# Fitting an antibody to a bacterial iron-trafficking protein

A phenylalanine at the start of a proline-rich loop is the landmark of this site, with charged and polar helix residues to either side. The target is a probable Fe(2+)-trafficking protein from Betaproteobacteria, and the binder is an antibody Fv.

Target sequence: MGKMINCIKLGVESEGLDFPPVPGELGQKILDNVSKEAWQAWLKQQTMIINENRLNLSEEAARKYLRQQMEYYFFAGK

Starting design: VH: EVQLVESGGGLVQPGGSLRLSCAASEFTLSSYDMSWVRQAPGKGLEWVSVIGKRDWTYYADSVKGRFTISRDSSKNTLYLQMNSLRAEDTAVYYCARGNTDMYLDYWGQGTLVTVSS VL: DIQMTQPPSPLFASVGDRVTITCRASQSVDDYLAWYQQKPGKAPKLLIYKASTLQSGVPSRFSGSGSETEFTLTISSLQPDDFATYYCQQGFTLPATFGQGTKVEIK

Predicted structure:
Amino acid sequence: MGKMINCIKLGVESEGLDFPPVPGELGQKILDNVSKEAWQAWLKQQTMIINENRLNLSEEAARKYLRQQMEYYFFAGK
Amino acid sequence: EVQLVESGGGLVQPGGSLRLSCAASEFTLSSYDMSWVRQAPGKGLEWVSVIGKRDWTYYADSVKGRFTISRDSSKNTLYLQMNSLRAEDTAVYYCARGNTDMYLDYWGQGTLVTVSS
Amino acid sequence: DIQMTQPPSPLFASVGDRVTITCRASQSVDDYLAWYQQKPGKAPKLLIYKASTLQSGVPSRFSGSGSETEFTLTISSLQPDDFATYYCQQGFTLPATFGQGTKVEIK
Repeated sequence: MGKMINCIKLGVESEGLDFPPVPGELGQKILDNVSKEAWQAWLKQQTMIINENRLNLSEEAARKYLRQQMEYYFFAGK
Repeated sequence: EVQLVESGGGLVQPGGSLRLSCAASEFTLSSYDMSWVRQAPGKGLEWVSVIGKRDWTYYADSVKGRFTISRDSSKNTLYLQMNSLRAEDTAVYYCARGNTDMYLDYWGQGTLVTVSS
Repeated sequence: DIQMTQPPSPLFASVGDRVTITCRASQSVDDYLAWYQQKPGKAPKLLIYKASTLQSGVPSRFSGSGSETEFTLTISSLQPDDFATYYCQQGFTLPATFGQGTKVEIK
């Protein structure tokens, strides 16, 4: 069970993730600031982005694009 | 010099328990992701568990539910509580220091755990 | 889990040889790849992290390359101290996983 955190996306205290979902300092930032609920919402948004842009995840450019979209989704203007 | 010193290994019967300790010096243990890695005699390396500097934990499937990683910041010491030990848990257990990229820059010399009837 | 595959041991080489050890991941690990050296009775020692960054104190004859799924550790001129087992390890996803090791032995 994840500890309670102040979710930057939802604006309320909510249950955080059990462990970092991506490596590096970005993973730590997500662990500190993004709830399980908000992370699940991003996964749905990510699927939509992949489908709408017809991304091929075997390509490095597509993976970099998704990383940028994730950072924007959680941390733009913050 | 960064040092990690493991202790608590020994001979134990199947179903038994042991607690391993890893004393850290020259750095603050709670500022790093800390891991246990084991190596069965004559075999390769197997990652066992990690405790992140933000107190999250993760376990290899082979030990989940049986092993518990923890630390005591006041003693600068990492622990591995091993319960319901099996013969396949026989290995040298290393304590290792990591960062958010999960590479292990300092290792202890290991402590041997032997699980045998 | 991401599986890491290394060539079977042993790899026979002579002092002065250029030695190349490969490591293949079952899926992309970007550049979250480390290399370790281990000698009998000793703990592993970190050589390379982030695929190509040399750990402090490691001789410059060691280098790493590759990304995504294919990685290489190169020893430009093998020295007597370099006869050891080498492990690759991915840190991209939990759980972290190691290759089975490649032992470099004297020819």

All structures and binding effects here are computed estimates that only experiments could confirm. Binder residues are marked VH or VL and numbered sequentially along each chain.

At the start, VH Trp56, VH Tyr58 and VL Leu94 gather around target Phe19, while VL Tyr32 and VL Phe92 meet target Pro23. On the flanks, VH Arg54 pairs with target Asp32, and VL Asp30 and VL Glu68 with target Arg63.

## 1. VH Arg54, VH Thr100 and VL Tyr32

Would valine in place of VH Arg54, glutamate in place of VH Thr100 and methionine in place of VL Tyr32 mature affinity?

Result: No, predicted affinity erodes sharply.

In the starting design, VH Arg54 forms a salt bridge with target Asp32, VH Thr100 hydrogen-bonds to target Gly24 backbone to backbone, and VL Tyr32 rests on target Pro23. The variant cannot be placed reliably, so its contacts are unknown and no single replacement takes the blame.

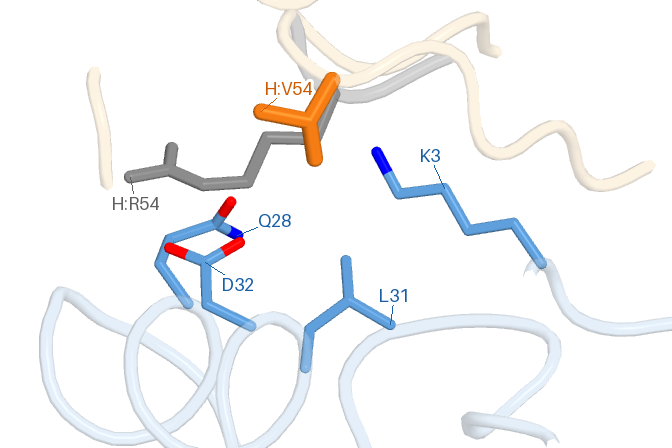
Valine in place of VH Arg54, overlaid on the earlier pose near target Lys3, Gln28, Leu31 and Asp32, with the old side chain gray, the new orange and the target blue. Throughout, dashed lines are the polar contacts of just the one model drawn; the text counts only contacts that most of the models share.

## 2. VL Tyr32, Gly91 and Leu94

Is a variant with phenylalanine in place of both VL Tyr32 and VL Leu94, plus alanine in place of VL Gly91, affinity-enhancing, affinity-reducing or neutral?

Result: Affinity-reducing, by prediction.

The new phenylalanines keep the contacts with target Pro23 and Phe19, and the alanine, like the glycine, only grazes Pro23. However, VH Arg54 loses target Gln28 and Leu31, and VH Thr100 also leaves Gln28. Together, the VL replacements may shift how VH sits.

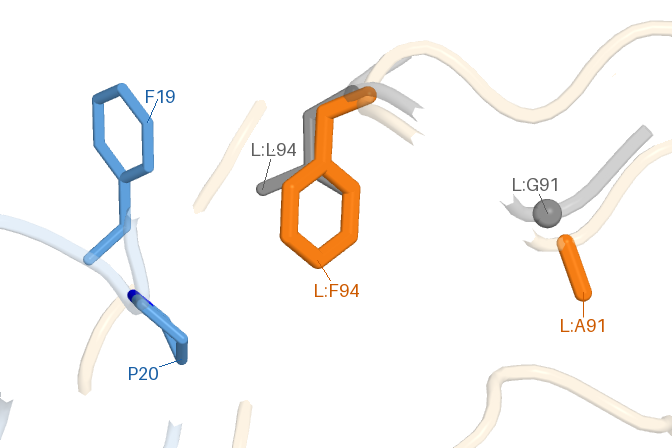
Phenylalanine in place of VL Leu94 and alanine in place of VL Gly91, with target Phe19 and Pro20.

## 3. VL Leu94

Which word fits binding with proline in place of VL Leu94: stronger or weaker?

Result: Weaker, as modelled.

Proline still meets target Phe19, and VH Lys53 even gains a salt bridge to target Glu25, so the contacts do not explain the decline. Proline's rigid ring may suit CDR-L3 less well than leucine.

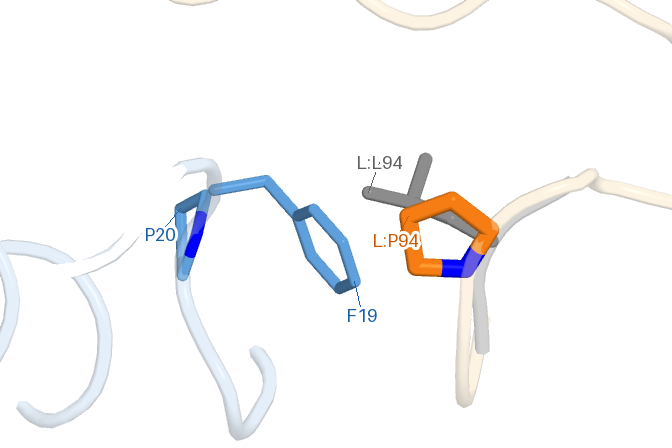
Proline in place of VL Leu94, with target Phe19 and Pro20.

## 4. VH Thr100

In which direction does aspartate in place of VH Thr100 push binding?

Result: Downward, in the prediction.

This CDR-H3 residue keeps its backbone hydrogen bond to target Gly24 and still lies against Gly24 and Gln28. With contacts unchanged, one possible cause is the new negative charge near target Glu25.

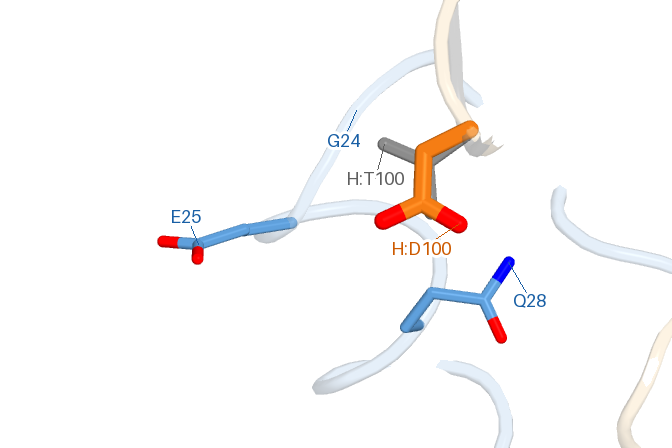
Aspartate in place of VH Thr100, with target Gly24, Glu25 and Gln28.

## 5. VL Ser28

Does histidine in place of VL Ser28 reduce affinity for the target?

Result: No, it raises predicted affinity, and this variant becomes the best design so far.

The short CDR-L1 serine hardly reaches target Arg63. Histidine lies against that arginine and hydrogen-bonds to it. Its longer reach, flat ring and hydrogen-bond-accepting nitrogen probably account for the gain.

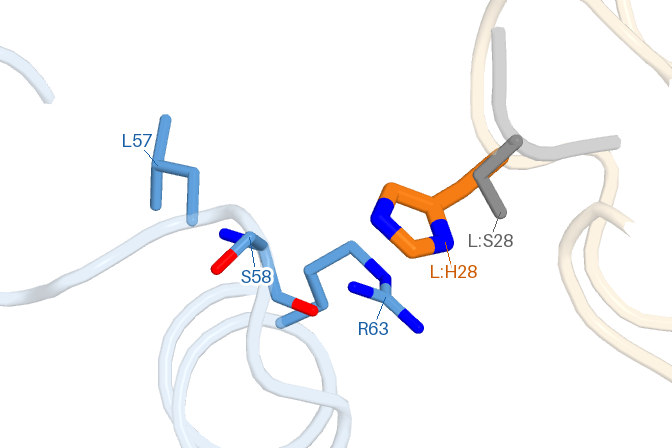
Histidine in place of VL Ser28, with target Leu57, Ser58 and Arg63.

## 6. VL Phe92

What's the binding verdict on valine in place of VL Phe92?

Result: Unfavorable, with weaker predicted binding.

Both side chains contact target Pro23 from CDR-L3, so the difference may lie in the quality of that contact. Proline stacks well on aromatic faces, and a small, branched valine offers no such surface.

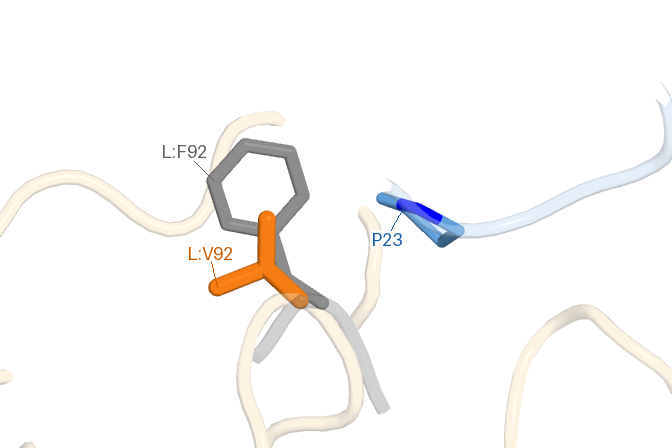
Valine in place of VL Phe92, with target Pro23.

## 7. VL Tyr32

Would glycine in place of VL Tyr32 count as affinity-maturing?

Result: No, it erodes computed affinity.

Tyrosine leans on target Pro23, whereas glycine makes no lasting contact with the target. Removing the ring probably leaves the proline less covered and may also loosen CDR-L1.

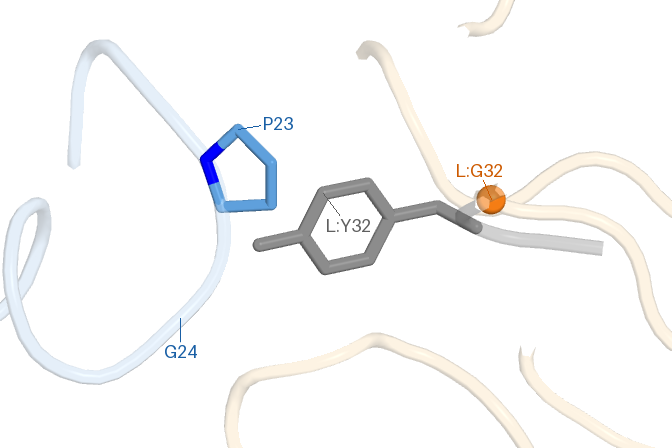
Glycine in place of VL Tyr32, with target Pro23 and Gly24.

## 8. VL Leu94

Is phenylalanine in place of VL Leu94, on its own, affinity-enhancing, affinity-reducing or neutral?

Result: Affinity-reducing, according to the model.

Leucine contacts target Phe19, and the larger ring reaches target Pro20 too. Yet VH Arg54 loses target Leu31, as in variant 2. Extra bulk here may nudge the rest of the interface out of position.

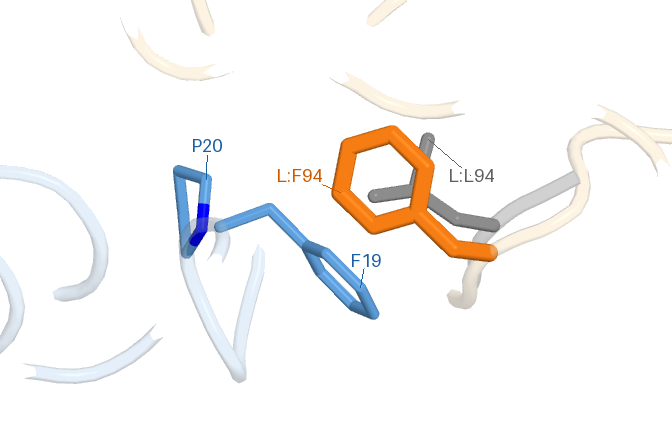
Phenylalanine in place of VL Leu94, with target Phe19 and Pro20.

## 9. VH Tyr58, VH Asp101 and VL Leu94

Is binding stronger or weaker with proline in place of VH Tyr58, serine in place of VH Asp101 and phenylalanine in place of VL Leu94?

Result: Much weaker, as predicted.

The proline and phenylalanine both still meet target Phe19, and serine skims target Gly24 as aspartate does. VH Arg54 again loses target Leu31. Trading an aromatic ring for proline could distort CDR-H2, but this variant cannot separate the effects.

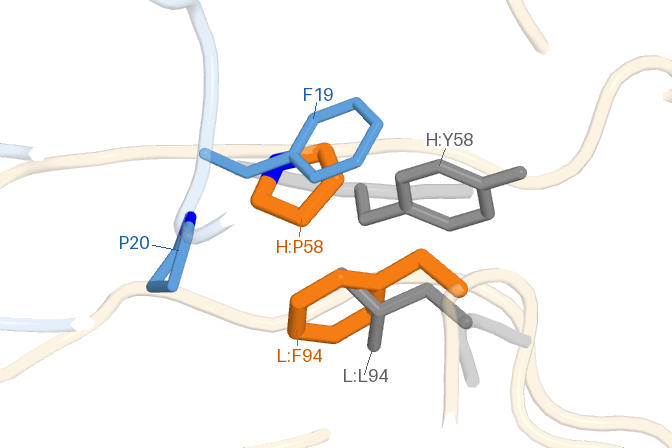
Phenylalanine in place of VL Leu94 and proline in place of VH Tyr58, with target Phe19 and Pro20.

## 10. VH Asn99

Which way does leucine in place of VH Asn99 move binding?

Result: Downward, by computation.

Neither residue holds a contact with the target, but the neighbors change. VH Thr100 loses its backbone bond to target Gly24 and its contact with Gln28, while VH Asp101 bonds to the Gly24 backbone instead. The asparagine may help set the shape of CDR-H3.

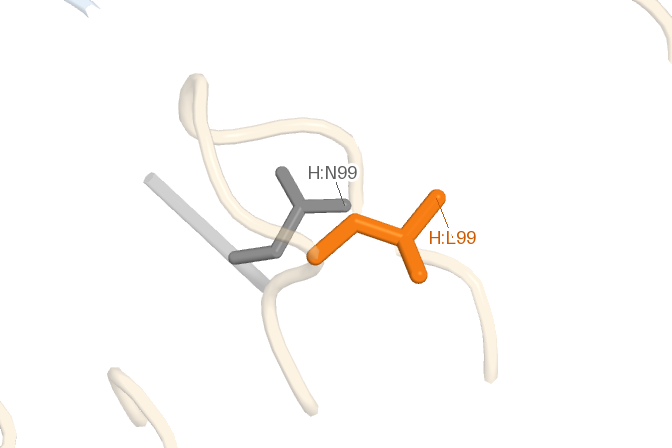
Leucine in place of VH Asn99, with no target residue near enough to draw.

## 11. VH Lys53, VH Thr100 and VL Thr53

Do asparagine in place of VH Lys53, isoleucine in place of VH Thr100 and asparagine in place of VL Thr53 reduce affinity?

Result: No, they raise predicted affinity, and all three join VL His28 in the best design so far.

Isoleucine keeps threonine's contacts with target Gly24 and Gln28 and adds target Glu25. VH Asn53, like the lysine, only brushes Gln28, and VL position 53 in CDR-L2 has no stable contact either way. The added packing is visible, but no one replacement can claim the gain.

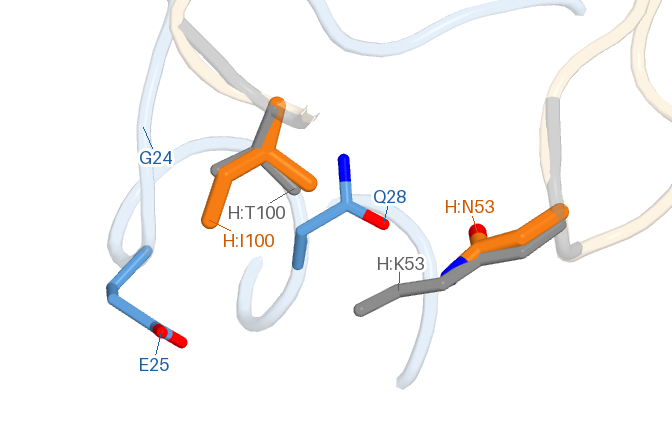
Isoleucine in place of VH Thr100 and asparagine in place of VH Lys53, with target Gly24, Glu25 and Gln28.

## 12. VL Asp30

What's the verdict on leucine in place of VL Asp30?

Result: Unfavorable, with weaker binding expected.

Aspartate forms a salt bridge with target Arg63, which the uncharged leucine scarcely contacts. VL His28 loses its hydrogen bond to that arginine as well, suggesting that the aspartate helps position it.

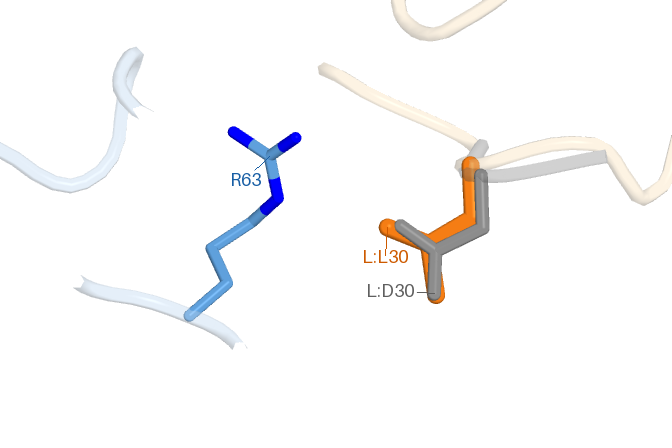
Leucine in place of VL Asp30, with target Arg63.

## 13. VH Met102

Would arginine in place of VH Met102 be an affinity-maturing change?

Result: Yes, it matures predicted affinity and is kept in the best design so far.

Methionine has no consistent target contact. Arginine reaches from CDR-H3 to hydrogen-bond with the backbone of target Pro20 and Val22, and lies against Pro23. Its long, donor-tipped side chain seems well matched to the loop's carbonyl oxygens. Meanwhile, VH Asn53 takes over the hydrogen bond to target Gln28 from VH Arg54.

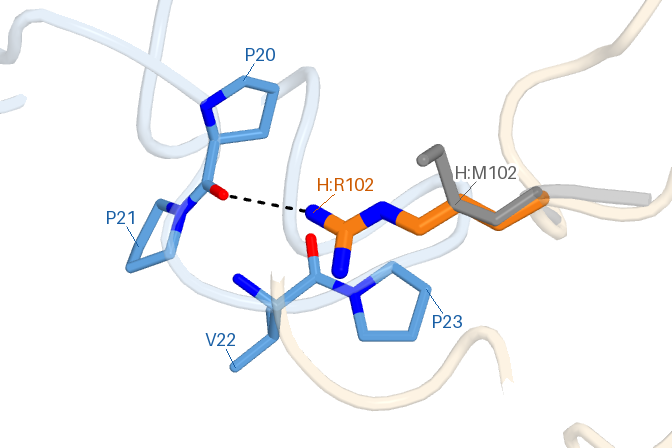
Arginine in place of VH Met102, with target Pro20, Pro21, Val22 and Pro23.

## 14. VH Ile100

Does leucine in place of VH Ile100 class as affinity-enhancing, affinity-reducing or neutral?

Result: Neutral in the prediction, so isoleucine stays.

Leucine keeps the backbone bond to target Gly24 and the same packing against Gly24, Glu25 and Gln28. VH Arg54 also gains contact with Gln28, to no clear benefit. Where this side chain branches appears to matter little.

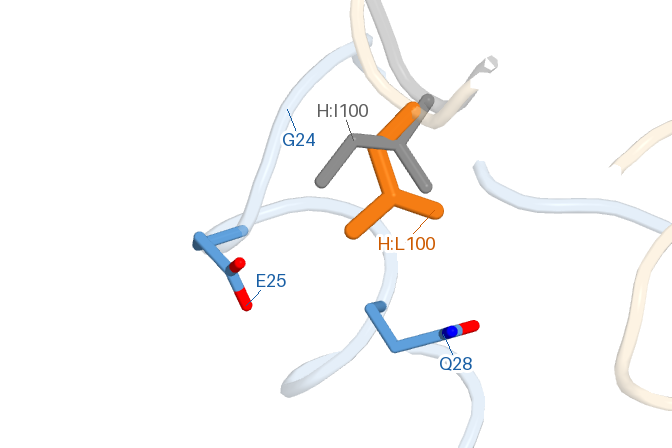
Leucine in place of VH Ile100, with target Gly24, Glu25 and Gln28.

## 15. VH Arg102

Stronger or weaker: which describes binding with leucine in place of VH Arg102?

Result: Far weaker, as computed.

Leucine loses the hydrogen bonds to target Pro20 and Val22 and the contact with Pro23. The bond to target Gln28 passes from VH Asn53 back to VH Arg54. Like methionine, leucine has no side-chain donor, which supports the idea that arginine's polar tip is what counts.

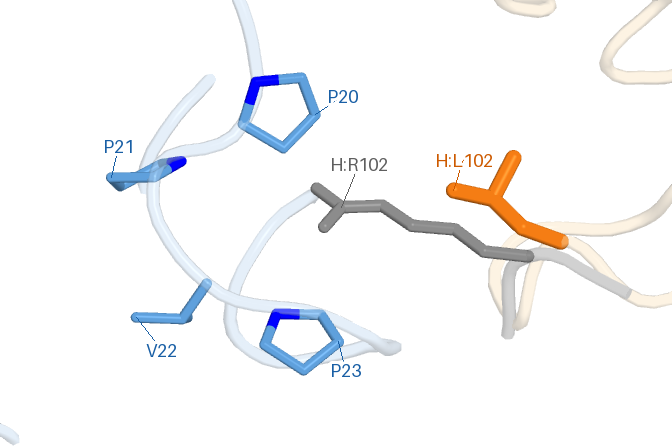
Leucine in place of VH Arg102, with target Pro20, Pro21, Val22 and Pro23.

## 16. VH Asn53, VH Tyr58 and VL Asp30

In which direction do tyrosine in place of VH Asn53, histidine in place of VH Tyr58 and phenylalanine in place of VL Asp30 push binding?

Result: Downward, the model predicts.

The hydrogen bond to target Gln28 and the aspartate's salt bridge to target Arg63 both give way to simple packing, while histidine still meets target Phe19. Losing those polar pairings is a plausible cause, though each replacement's share is unknown.

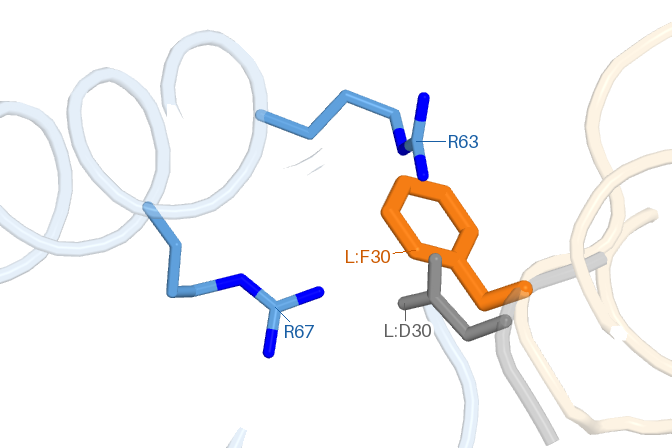
Phenylalanine in place of VL Asp30, with target Arg63 and Arg67.

## 17. VH Ile100

Does restoring threonine in place of VH Ile100 reduce affinity?

Result: No, predicted affinity is about the same, and isoleucine is retained.

Threonine gives up target Glu25 but keeps Gln28 and the backbone bond to Gly24. Isoleucine's extra packing therefore seems worth little in this design, a reason not to credit it for variant 11.

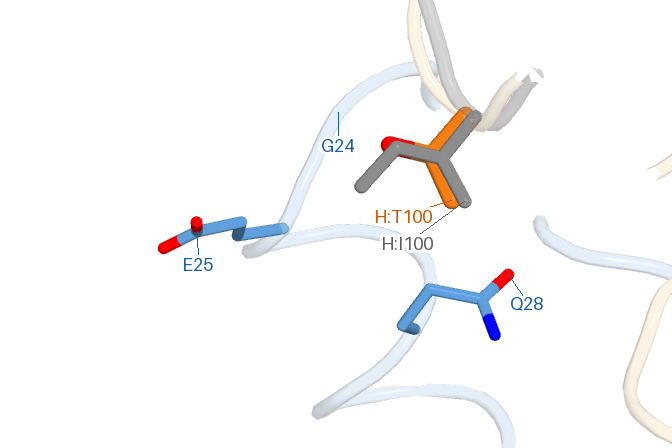
Threonine in place of VH Ile100, with target Gly24, Glu25 and Gln28.

## 18. VH Asn53

What's the binding verdict on aspartate in place of VH Asn53?

Result: Indifferent, with no real change predicted, so asparagine stays.

Both residues hydrogen-bond to target Gln28 from CDR-H2. They are alike in size and each offers an acceptor oxygen, which may be why the added charge is tolerated.

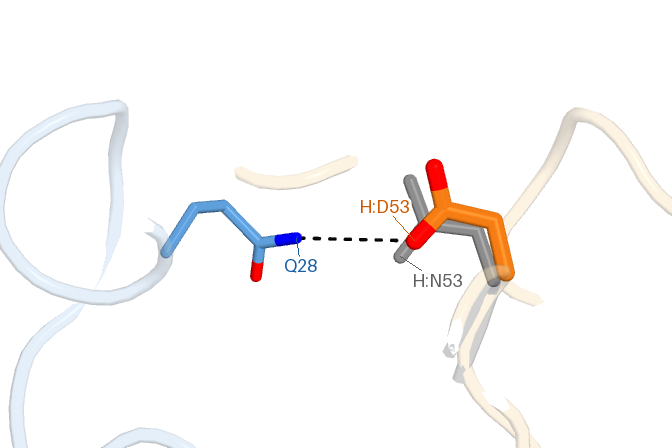
Aspartate in place of VH Asn53, with target Gln28.

## What this target wants from a binder

The best design overall is variant 13, predicted to bind far better than the start. It carries VH Asn53, Ile100 and Arg102, with VL His28 and Asn53.

Final design: VH: EVQLVESGGGLVQPGGSLRLSCAASEFTLSSYDMSWVRQAPGKGLEWVSVIGNRDWTYYADSVKGRFTISRDSSKNTLYLQMNSLRAEDTAVYYCARGNIDRYLDYWGQGTLVTVSS VL: DIQMTQPPSPLFASVGDRVTITCRASQHVDDYLAWYQQKPGKAPKLLIYKASNLQSGVPSRFSGSGSETEFTLTISSLQPDDFATYYCQQGFTLPATFGQGTKVEIK

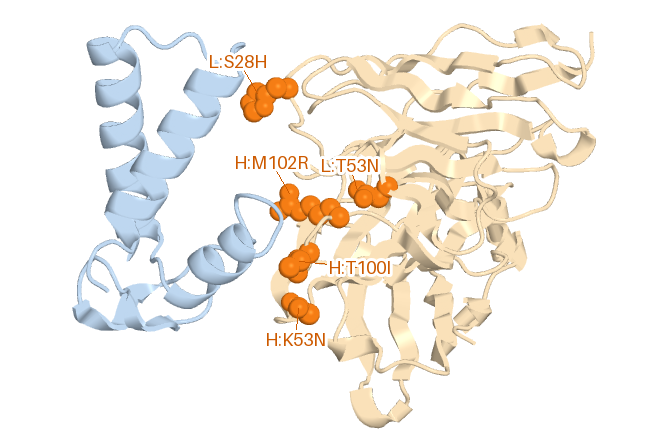
The whole final complex, with the target pale blue, the binder pale orange and side chains that differ from the start as orange spheres.

At the target's proline-rich loop, the predictions favor arginine at VH 102 to bond with the backbone, and aromatic rings at VL 32 and VL 92 against Pro23. Beside target Phe19, they prefer leucine at VL 94 to phenylalanine or proline. VH Trp56 and Tyr58 complete that patch, though the first is never varied and the second never alone.

On the flanks, they favor polar partners: VL His28 and Asp30 for target Arg63, and asparagine or aspartate at VH 53 for target Gln28. The salt bridges from VH Arg54 and VL Glu68 persist but are not tested separately.

VH 100 bonds through its backbone and accepts threonine, isoleucine or leucine. The predictions argue against aspartate there, against leucine at VH 99, VH 102 or VL 30, and against shrinking the rings around target Pro23.